Q: The target is AP-4-A phosphorylase from unclassified Spirochaetota.

Target sequence: MERNYLFNTEKIKYVKGEKPSVPCILCAIIEDDPAVKNLTVYKDDLVCAALNLFPFNPGHLMIFPLRHITSIAELTAQEVSHMHNVLVRAVNILDNEFAPSGYNVGYNLGKGSGASIDHIHQHIVPRYENEVGFLDVLAGARVIVSDPVAVMEKLKKRFEE

Starting minibinder sequence: SMELIMAQVERLREILIYMGLSEEEIQQVVEYLIRLLRDEGKDQFQAFNMVSEYLKERGHPLEEQEQDGLQNIAKGLYLVIKEMQQ

Predicted complex (target, then binder):
């Protein structure tokens, strides 16, 4: 019996060309530096939320303070509270747009965790069934997820509501 | 199916171009990842780790966002290849 695949044929549009040479990619995103691909979905006076450039899963977001700090101990109480409020809003939006099975939420601290960006950021990683058939059932949503620019535009609109 | 494999290979190529690899280097990485999953019986985690080390040894260490993308690609290829081998 052949499995039911819905192959997503829509072209995935990643950043073309080489990685930018900037001191901090997240600071460059905050400053809207033209050297970096900017996938911001929300920004206020304390925090920014942006899509991961090469997402682990559809809807993979980073939430980070505007200040360039490299330790979670440097976060102020206001920053922690504000990042949590953005996290809650992000989960609600992702539930409605992608209906994931769950989330991994947390920090990757230090190189041993795979971190290479020193600027503190919290990951929100939506989780889906770990098989091709499940991903194909989400293919209508995969079109949005497979194009981070399209996902950014949709999430940004939802954050403005 | 071969279409699904080709789609994942295109995603992989875009990450490797971003990392500054030449077309020759890209072809070598693509062939290596496919060989690990199809011919050498590696799972997606083993293949990810081996490709990551292969790239690092050749002066192209994966950074955080590239790691995330490659993990997704290795998962997708593993699942498709396993299904095709049934």
């Amino acid at each position: 019996m052949e499995r039911n695949y819905l192959f997503n044929t829509e072209k995935i549009k990643y950043v073309k060309g080489e990685k930018p040479s900037v001191p901090c990619i997240l600071c460059a995103i905050i400053e809207d530096d033209p050297a970096v691909k900017n996938l911001t979905v929300y920004k206020d006076d304390l925090v920014c939320a942006a899509l991961n450039l090469f997402p682990f899963n559809p809807g993979h977001l980073m939430i980070f303070p505007l200040r360039h700090i490299t330790s979670i101990a440097e976060l102020t109480a206001q920053e922690v509270s504000h990042m949590h409020n953005v996290l809650v809003r992000a989960v609600n939006i992702l539930d409605n747009e992608f209906a994931p099975s769950g989330y991994n939420v947390g920090y990757n601290l230090g190189k041993g965790s795979g971190a290479s960006i020193d600027h503190i950021h919290q990951h929100i990683v939506p989780r889906y069934e770990n098989e091709v058939g499940f991903l194909d059932v989400l293919a209508g949503a995969r079109v949005i997820v497979s194009d981070p620019v399209a996902v950014m535009e949709k999430l940004k609109k939802r954050f403005e509501e | 199916s071969m279409e699904l494999i080709m789609a994942q290979v295109e995603r992989l190529r875009e990450i490797l171009i971003y990392m500054g690899l030449s077309e020759e280097e890209i072809q070598q990485v693509v062939e290596y990842l496919i060989r690990l999953l199809r011919d050498e019986g590696k799972d997606q985690f083993q293949a990810f780790n081996m490709v990551s080390e292969y790239l690092k040894e050749r002066g192209h260490p994966l950074e955080e966002q590239e790691q995330d993308g490659l993990q997704n690609i290795a998962k997708g290829l593993y699942l498709v290849i396993k299904e095709m081998q049934q």

A: All structures and effects described here are computational predictions, not experimental measurements.

Q: What do A7I, R11I and E64L do to the starting binder?

A: A7 has no steady partner, and R11 rests against target I12. E64, in helix 4, hydrogen-bonds to the target's H121 and H123 and the backbone of S116 and I117. The predicted effect is strongly negative. The design cannot be placed reliably on the target, so its new contacts are unknown. Leucine cannot make glutamate's side-chain hydrogen bonds, which may contribute.

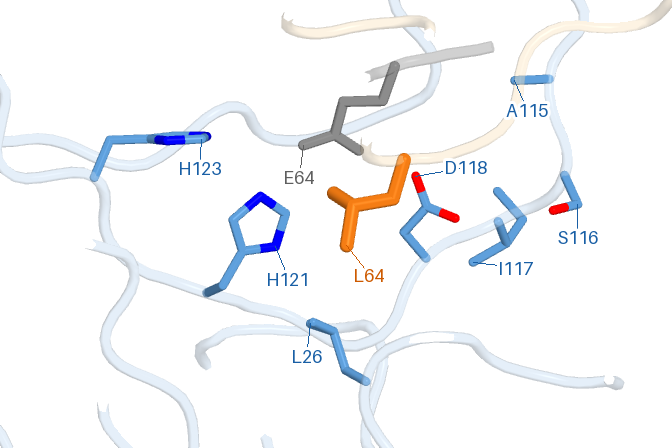
Binder E64L is shown with the old side chain in gray, the new one in orange, and target residues including S116, I117, H121 and H123 in blue. Only one of the repeated predictions is pictured each time, with dashes for its possible hydrogen bonds; the text counts only contacts that most of the models share.

Q: What about R11L, I17R and G69F?

A: In helix 1, R11 contacts target I12, and I17 grazes target G17 and E18. G69, in helix 4, shares a backbone hydrogen bond with target F54. This design is far inferior by the score and has no dependable placement. Glycine may permit a close backbone approach that phenylalanine obstructs, though its effect is not isolated.

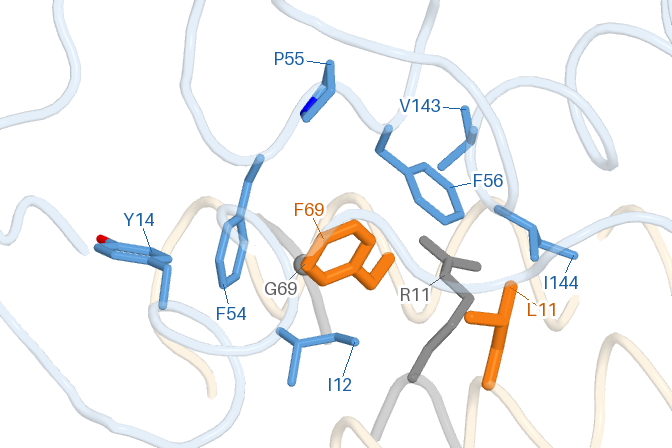
Binder R11L and G69F appear with target I12, Y14, F54, P55 and F56.

Q: How does I15L fare alongside E64L?

A: I15 in helix 1 lies against target F54, while E64 bonds to the target's H121, H123 and nearby loop backbone. The pair is predicted to be highly deleterious, and no trustworthy complex emerges. I15L is chemically mild, so losing the glutamate is the likelier cause.

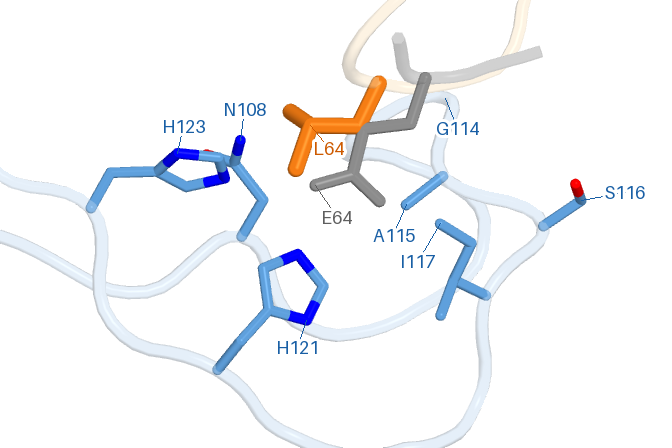
Binder E64L is drawn among target A115, S116, I117, H121 and H123.

Q: And R11F, I15Y and Q65L together?

A: R11 and I15 touch target I12 and F54, respectively. Q65 in helix 4 sits against target N52 and L53, hydrogen-bonding to the L53 backbone. The design underperforms badly in silico, with its position unresolved. Leucine lacks the amide for that bond, and the two aromatic rings may crowd the interface.

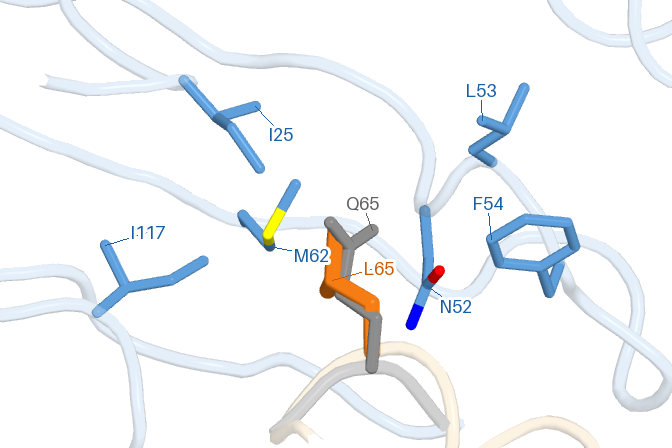
Binder Q65L is shown near target N52, L53, F54 and M62.

Q: What happens when E64L is paired with D68Y?

A: One helical turn from E64 and its polar network, D68 hydrogen-bonds to target N52 and contacts target F56 and H60. The predicted effect is negative, though less severe than in the earlier E64L designs. No reliable geometry is available to explain the difference, and the missing glutamate remains a plausible liability.

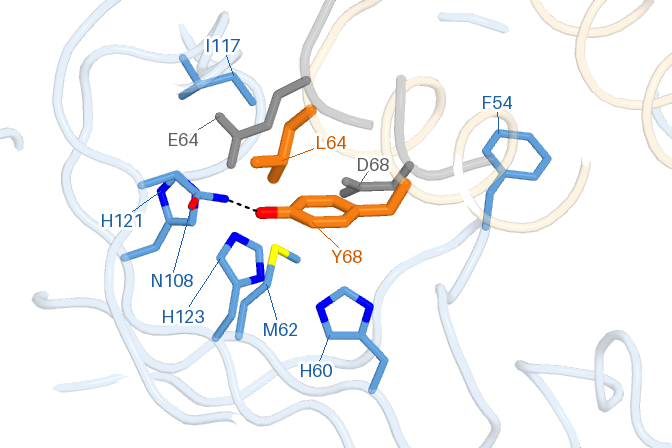
Binder E64L and D68Y appear with target H60, N108, H121 and H123.

Q: What comes of R11I, I17G and E83F?

A: R11 meets target I12, I17 brushes target G17 and E18, and E83, late in helix 4, hydrogen-bonds to target Y5. These substitutions are predicted to destabilize the complex greatly. The new contacts are uncertain, but glycine could loosen helix 1, and the other two trade charges for hydrophobic surface.

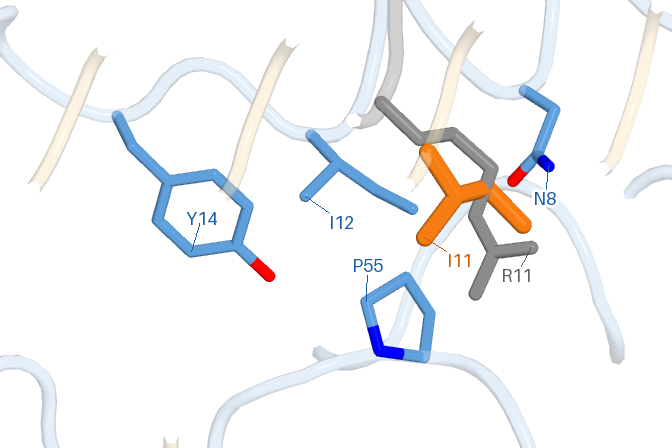
Binder R11I is drawn with target N8, I12, Y14 and P55.

Q: How do D68L and E83M compare with the start?

A: D68 and E83 hydrogen-bond to target N52 and Y5, respectively. The design is inferior by the score and settles into no convincing arrangement. Neither hydrophobic replacement is suited to keeping those bonds, which may account for the decline.

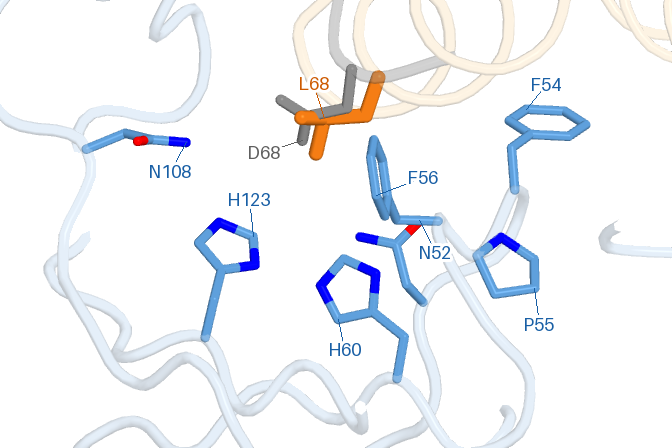
Binder D68L is shown among target N52, F56, H60 and H123.

Q: What is predicted for L4W, E64Q and E66V?

A: L4 in helix 1 nestles against target Y5 and F7. In helix 4, E64 bonds to target H121 and H123, while E66 forms a salt bridge with target K19 and touches target F54. The combination is predicted to be very deleterious, leaving the binder's placement in doubt. Removing two negative charges may weaken the polar contacts, although the bulky tryptophan could also interfere.

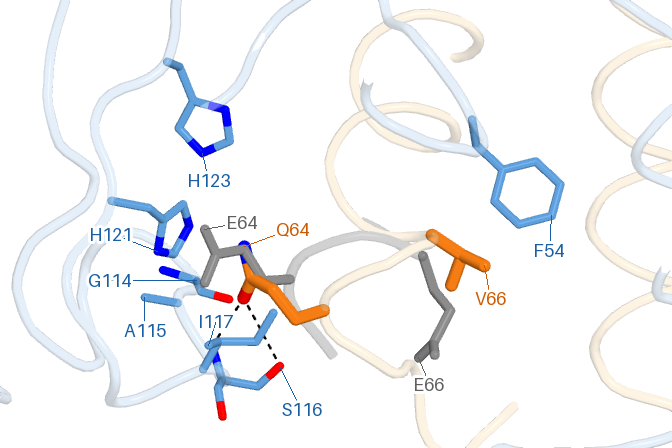
Binder E64Q and E66V appear with target F54, S116, H121 and H123.

Q: What about Q44M, E66D and D68E?

A: Q44 in helix 3 has no consistent target contact. E66 pairs with target K19, and D68 bonds to target N52. The predicted effect is strongly negative, and the new contacts cannot be assigned. Both acids keep their charge, so side-chain reach may matter, unless Q44M disturbs the binder itself.

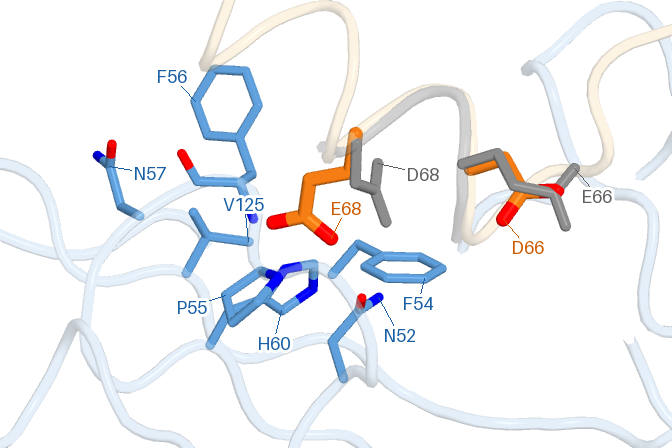
Binder D68E and E66D are overlaid on the earlier design's pose, beside target N52, F54, F56 and H60.

Q: And G20M, E66R and K75G?

A: G20, in a loop, skims target E18. E66 pairs with target K19, and K75 in helix 4 hydrogen-bonds to target N57. This design greatly underperforms in silico and lacks a credible docking position. Arginine may repel target K19, and glycine has no side chain to reach N57. The starting binder remains the current lead.

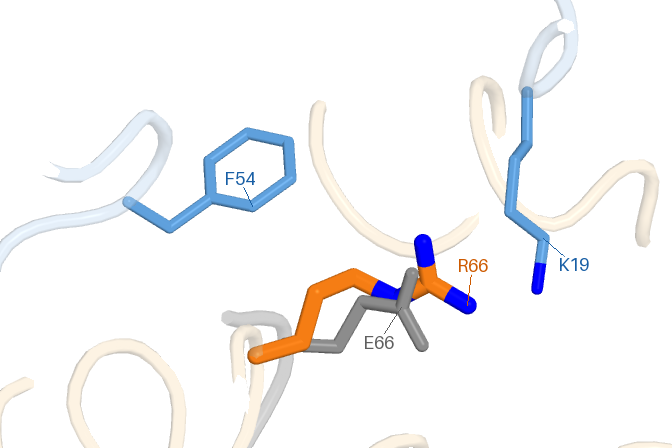
Binder E66R is overlaid on the earlier design's pose, beside target K19 and F54.

Q: What do E63D, D68Y and N72G give?

A: E63, in the loop before helix 4, touches target S116 and forms a salt bridge with target K19. D68 bonds to target N52, and N72 contacts target F56 and bonds to its backbone. The predicted effect is strongly positive, and all three substitutions enter the current lead.

D63 keeps the salt bridge, and G72 only grazes F56. Y68 lies against target F56, H60 and H123 and hydrogen-bonds to target N108. Elsewhere, binder E14 gains a salt bridge with target K13, and binder I17 meets target Y14 and V15. The smaller residues at 63 and 72 may let the binder seat better, or the ring may help, but no single substitution can be credited.

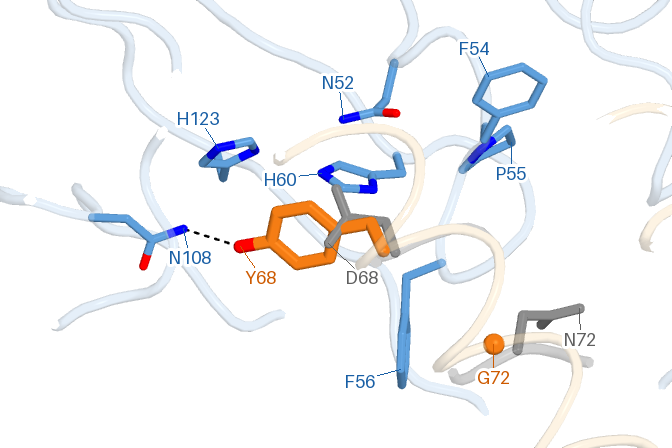
Binder D68Y and N72G are drawn with target N52, F56, H60, N108 and H123.

Q: Building on that design, what do A7V and E10N do?

A: In helix 1 of the current lead, A7 touches target F7, and E10 forms a salt bridge with target K13. The pair is predicted to be roughly neutral and is not kept. Neither new residue holds a steady contact, and binder K75 comes near the like-charged target R127. The two lost contacts appear dispensable here.

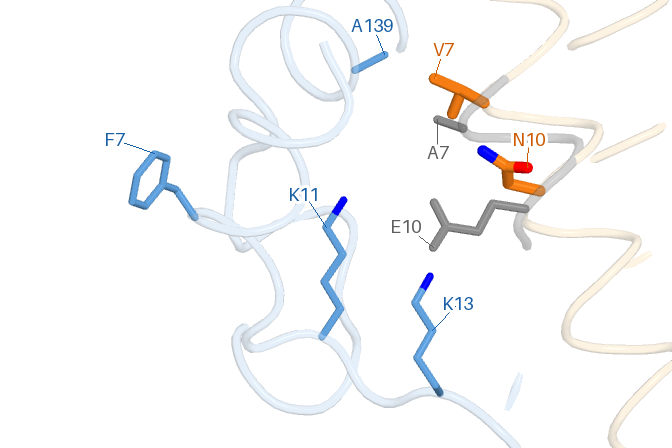
Binder A7V and E10N appear with target F7, K11, K13 and A139.

Q: How about I17K with L79F?

A: I17 lies along target Y14, V15 and K16, with a backbone hydrogen bond to target G17. L79 in helix 4 just reaches target E131. The design is about level by the score, so the current lead stands. K17 merely brushes G17, and binder E14 loses its bonds to target K13 and Y14. However, F79 meets target V132, and binder Q67 bonds to the backbone of target G114, so gains may offset losses.

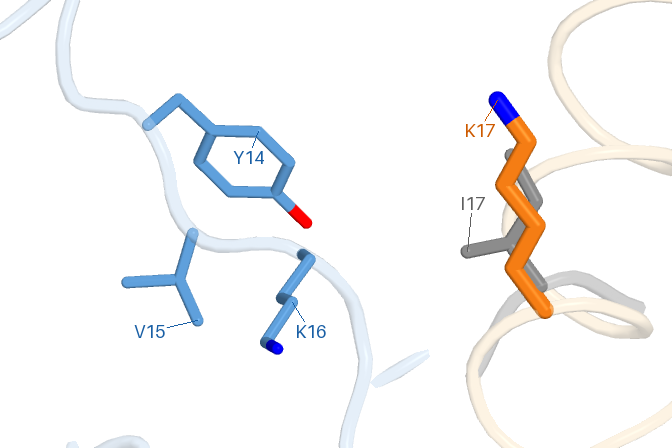
Binder I17K is shown beside target Y14, V15 and K16.

Q: What happens with E64V and Y68H?

A: E64 bonds to the target's H121, H123 and loop backbone, while Y68 sits against target F56, H60 and H123. The pair is predicted to destabilize the complex markedly. V64 touches target I117 and H121 and keeps its own backbone bond to target S116, but the side-chain hydrogen bonds are gone. H68 bonds to target N52 and H123, which apparently cannot make up for the lost carboxylate network.

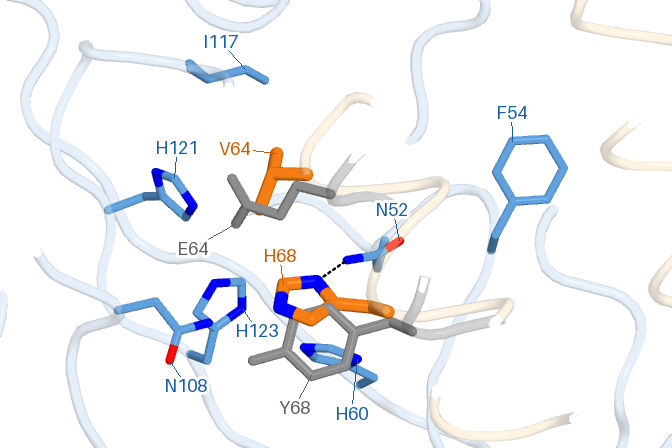
Binder Y68H and E64V are drawn with target N52, H60, I117, H121 and H123.

Q: And L4I with Q65K?

A: L4 contacts target L6 and F7 in the current lead, and Q65 bonds to the backbone of target L53. This design underperforms in silico. I4 has no steady partner. K65 touches target L53 and F54, but lacks that bond and brings a positive charge near target K19. Binder E64 also trades its bond to the target's I117 backbone for one to N108. Repulsion and lost contacts probably both contribute.

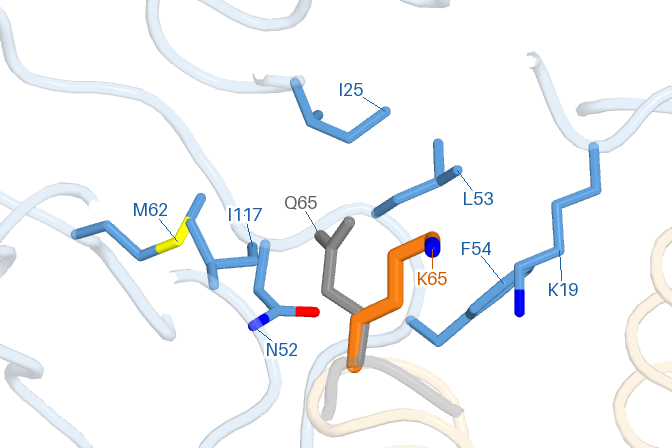
Binder Q65K appears with target K19, N52, L53 and F54.

Q: What is the effect of M19E and L21R?

A: M19, at the end of helix 1, and L21, in the following loop, make only glancing contact with target G17 and K16, respectively. The design is far inferior by the score. E19 gains a salt bridge with target K19, but R21 finds no lasting partner. The binder shifts, and its E14 and I17 lose contact with target Y14. The original hydrophobic residues may help hold helix 1 in position.

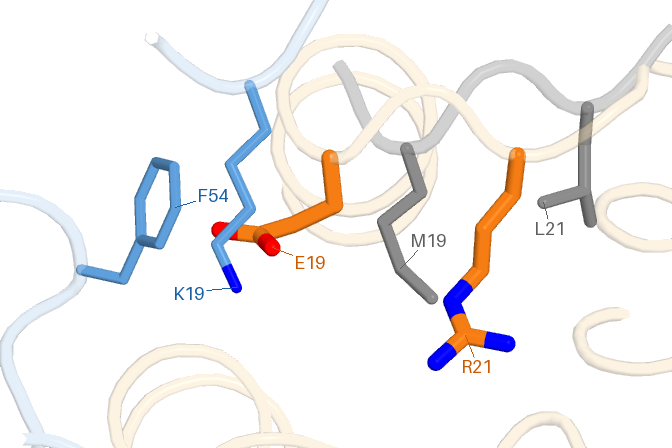
Binder M19E and L21R are shown with target K19 and F54.

Q: How do Y68D and G76N fare?

A: Y68 contacts target F56, H60 and H123 and bonds to target N108, while G76 in helix 4 has no regular partner. This design outperforms the current lead in silico and replaces it. The restored D68 bonds to target N52 and touches H60, and N76 reaches target L135. That added contact may help, though the two effects are not separated. Tyrosine at 68 is evidently not required for a favorable prediction.

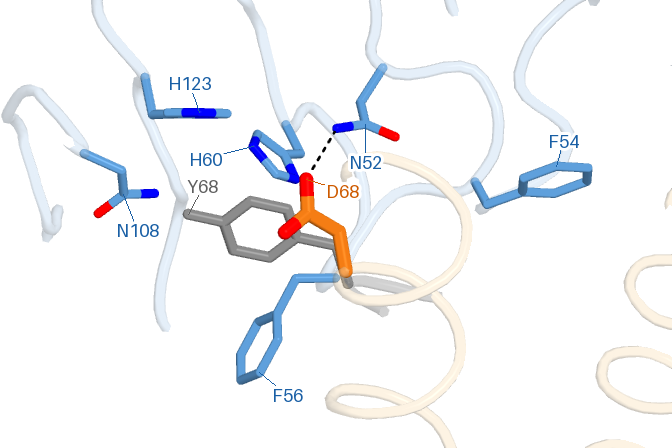
Binder Y68D is drawn among target N52, F56, H60, N108 and H123.

Q: What about I15W, L79Q and V80D?

A: I15 rests against target F54. In helix 4, L79 contacts target V132, and V80 lightly touches target V132 and L135. The set is predicted to be strongly deleterious. W15 still meets F54, but Q79 and D80 only skim the target, and binder E10 and E14 lose their salt bridges with target K13. Tryptophan may displace helix 1, and the polar replacements probably suit the hydrophobic V132 patch poorly.

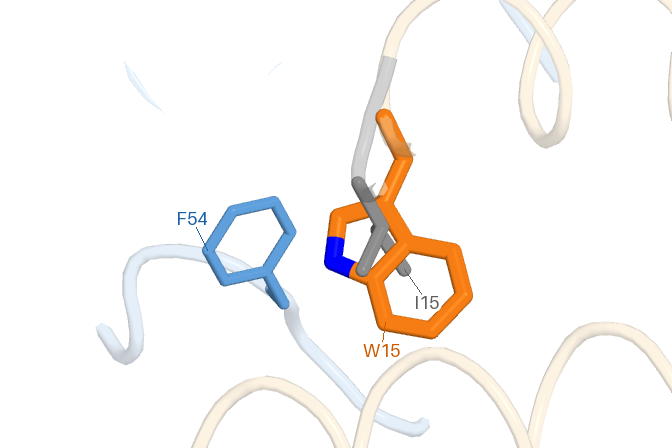
Binder I15W is shown beside target F54.

Q: Which design ranks highest overall?

A: It is the one carrying E63D, N72G and G76N, with position 68 back at aspartate. It is far superior to the start by the score, and its interface is predicted with confidence.

Final sequence: SMELIMAQVERLREILIYMGLSEEEIQQVVEYLIRLLRDEGKDQFQAFNMVSEYLKERGHPLDEQEQDGLQGIAKNLYLVIKEMQQ

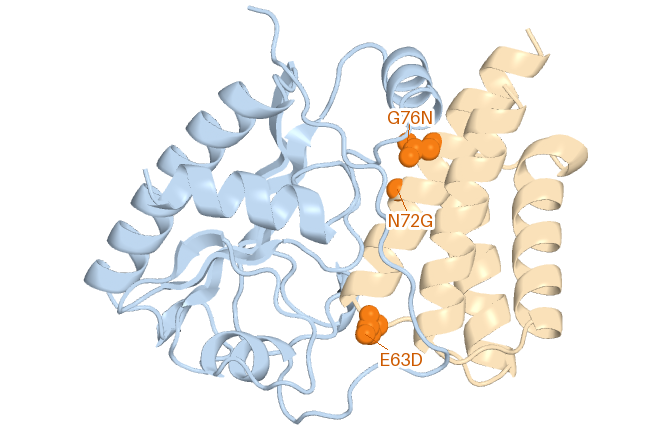
The whole final complex is shown with the target in pale blue, the binder in pale orange, and the side chains that differ from the start as orange spheres.

Q: What does this target want from a binder?

A: The predictions favor a polar core on helix 4. Glutamate at 64 reaches target H121, H123 and the backbone of S116 and I117, and every design replacing it ranks lower, though always alongside other substitutions. Glutamine at 65 and glycine at 69 bond to the backbone of target L53 and F54, and acids at 63 and 66 pair with target K19. Position 68 can hold aspartate or tyrosine, each finding a hydrogen-bond partner. Farther along, the top design has glycine at 72, lysine at 75 against target N57 and E131, and asparagine at 76 and leucine at 79 against target L135 and V132.

On helix 1, the predictions favor isoleucine at 15 and tyrosine at 18 against target F54, isoleucine at 17 along target Y14 to K16, and glutamate at 14 near target K13, although lysine at 17 is tolerated alongside L79F.

They disfavor designs that remove the carboxylate at 64, put positive charge at 65 or 66, place large rings at 15 or 69, swap R11 for a hydrophobic residue, or add charge at the hydrophobic positions 19, 21 and 80. Each of these cautions rests on substitutions made in combination.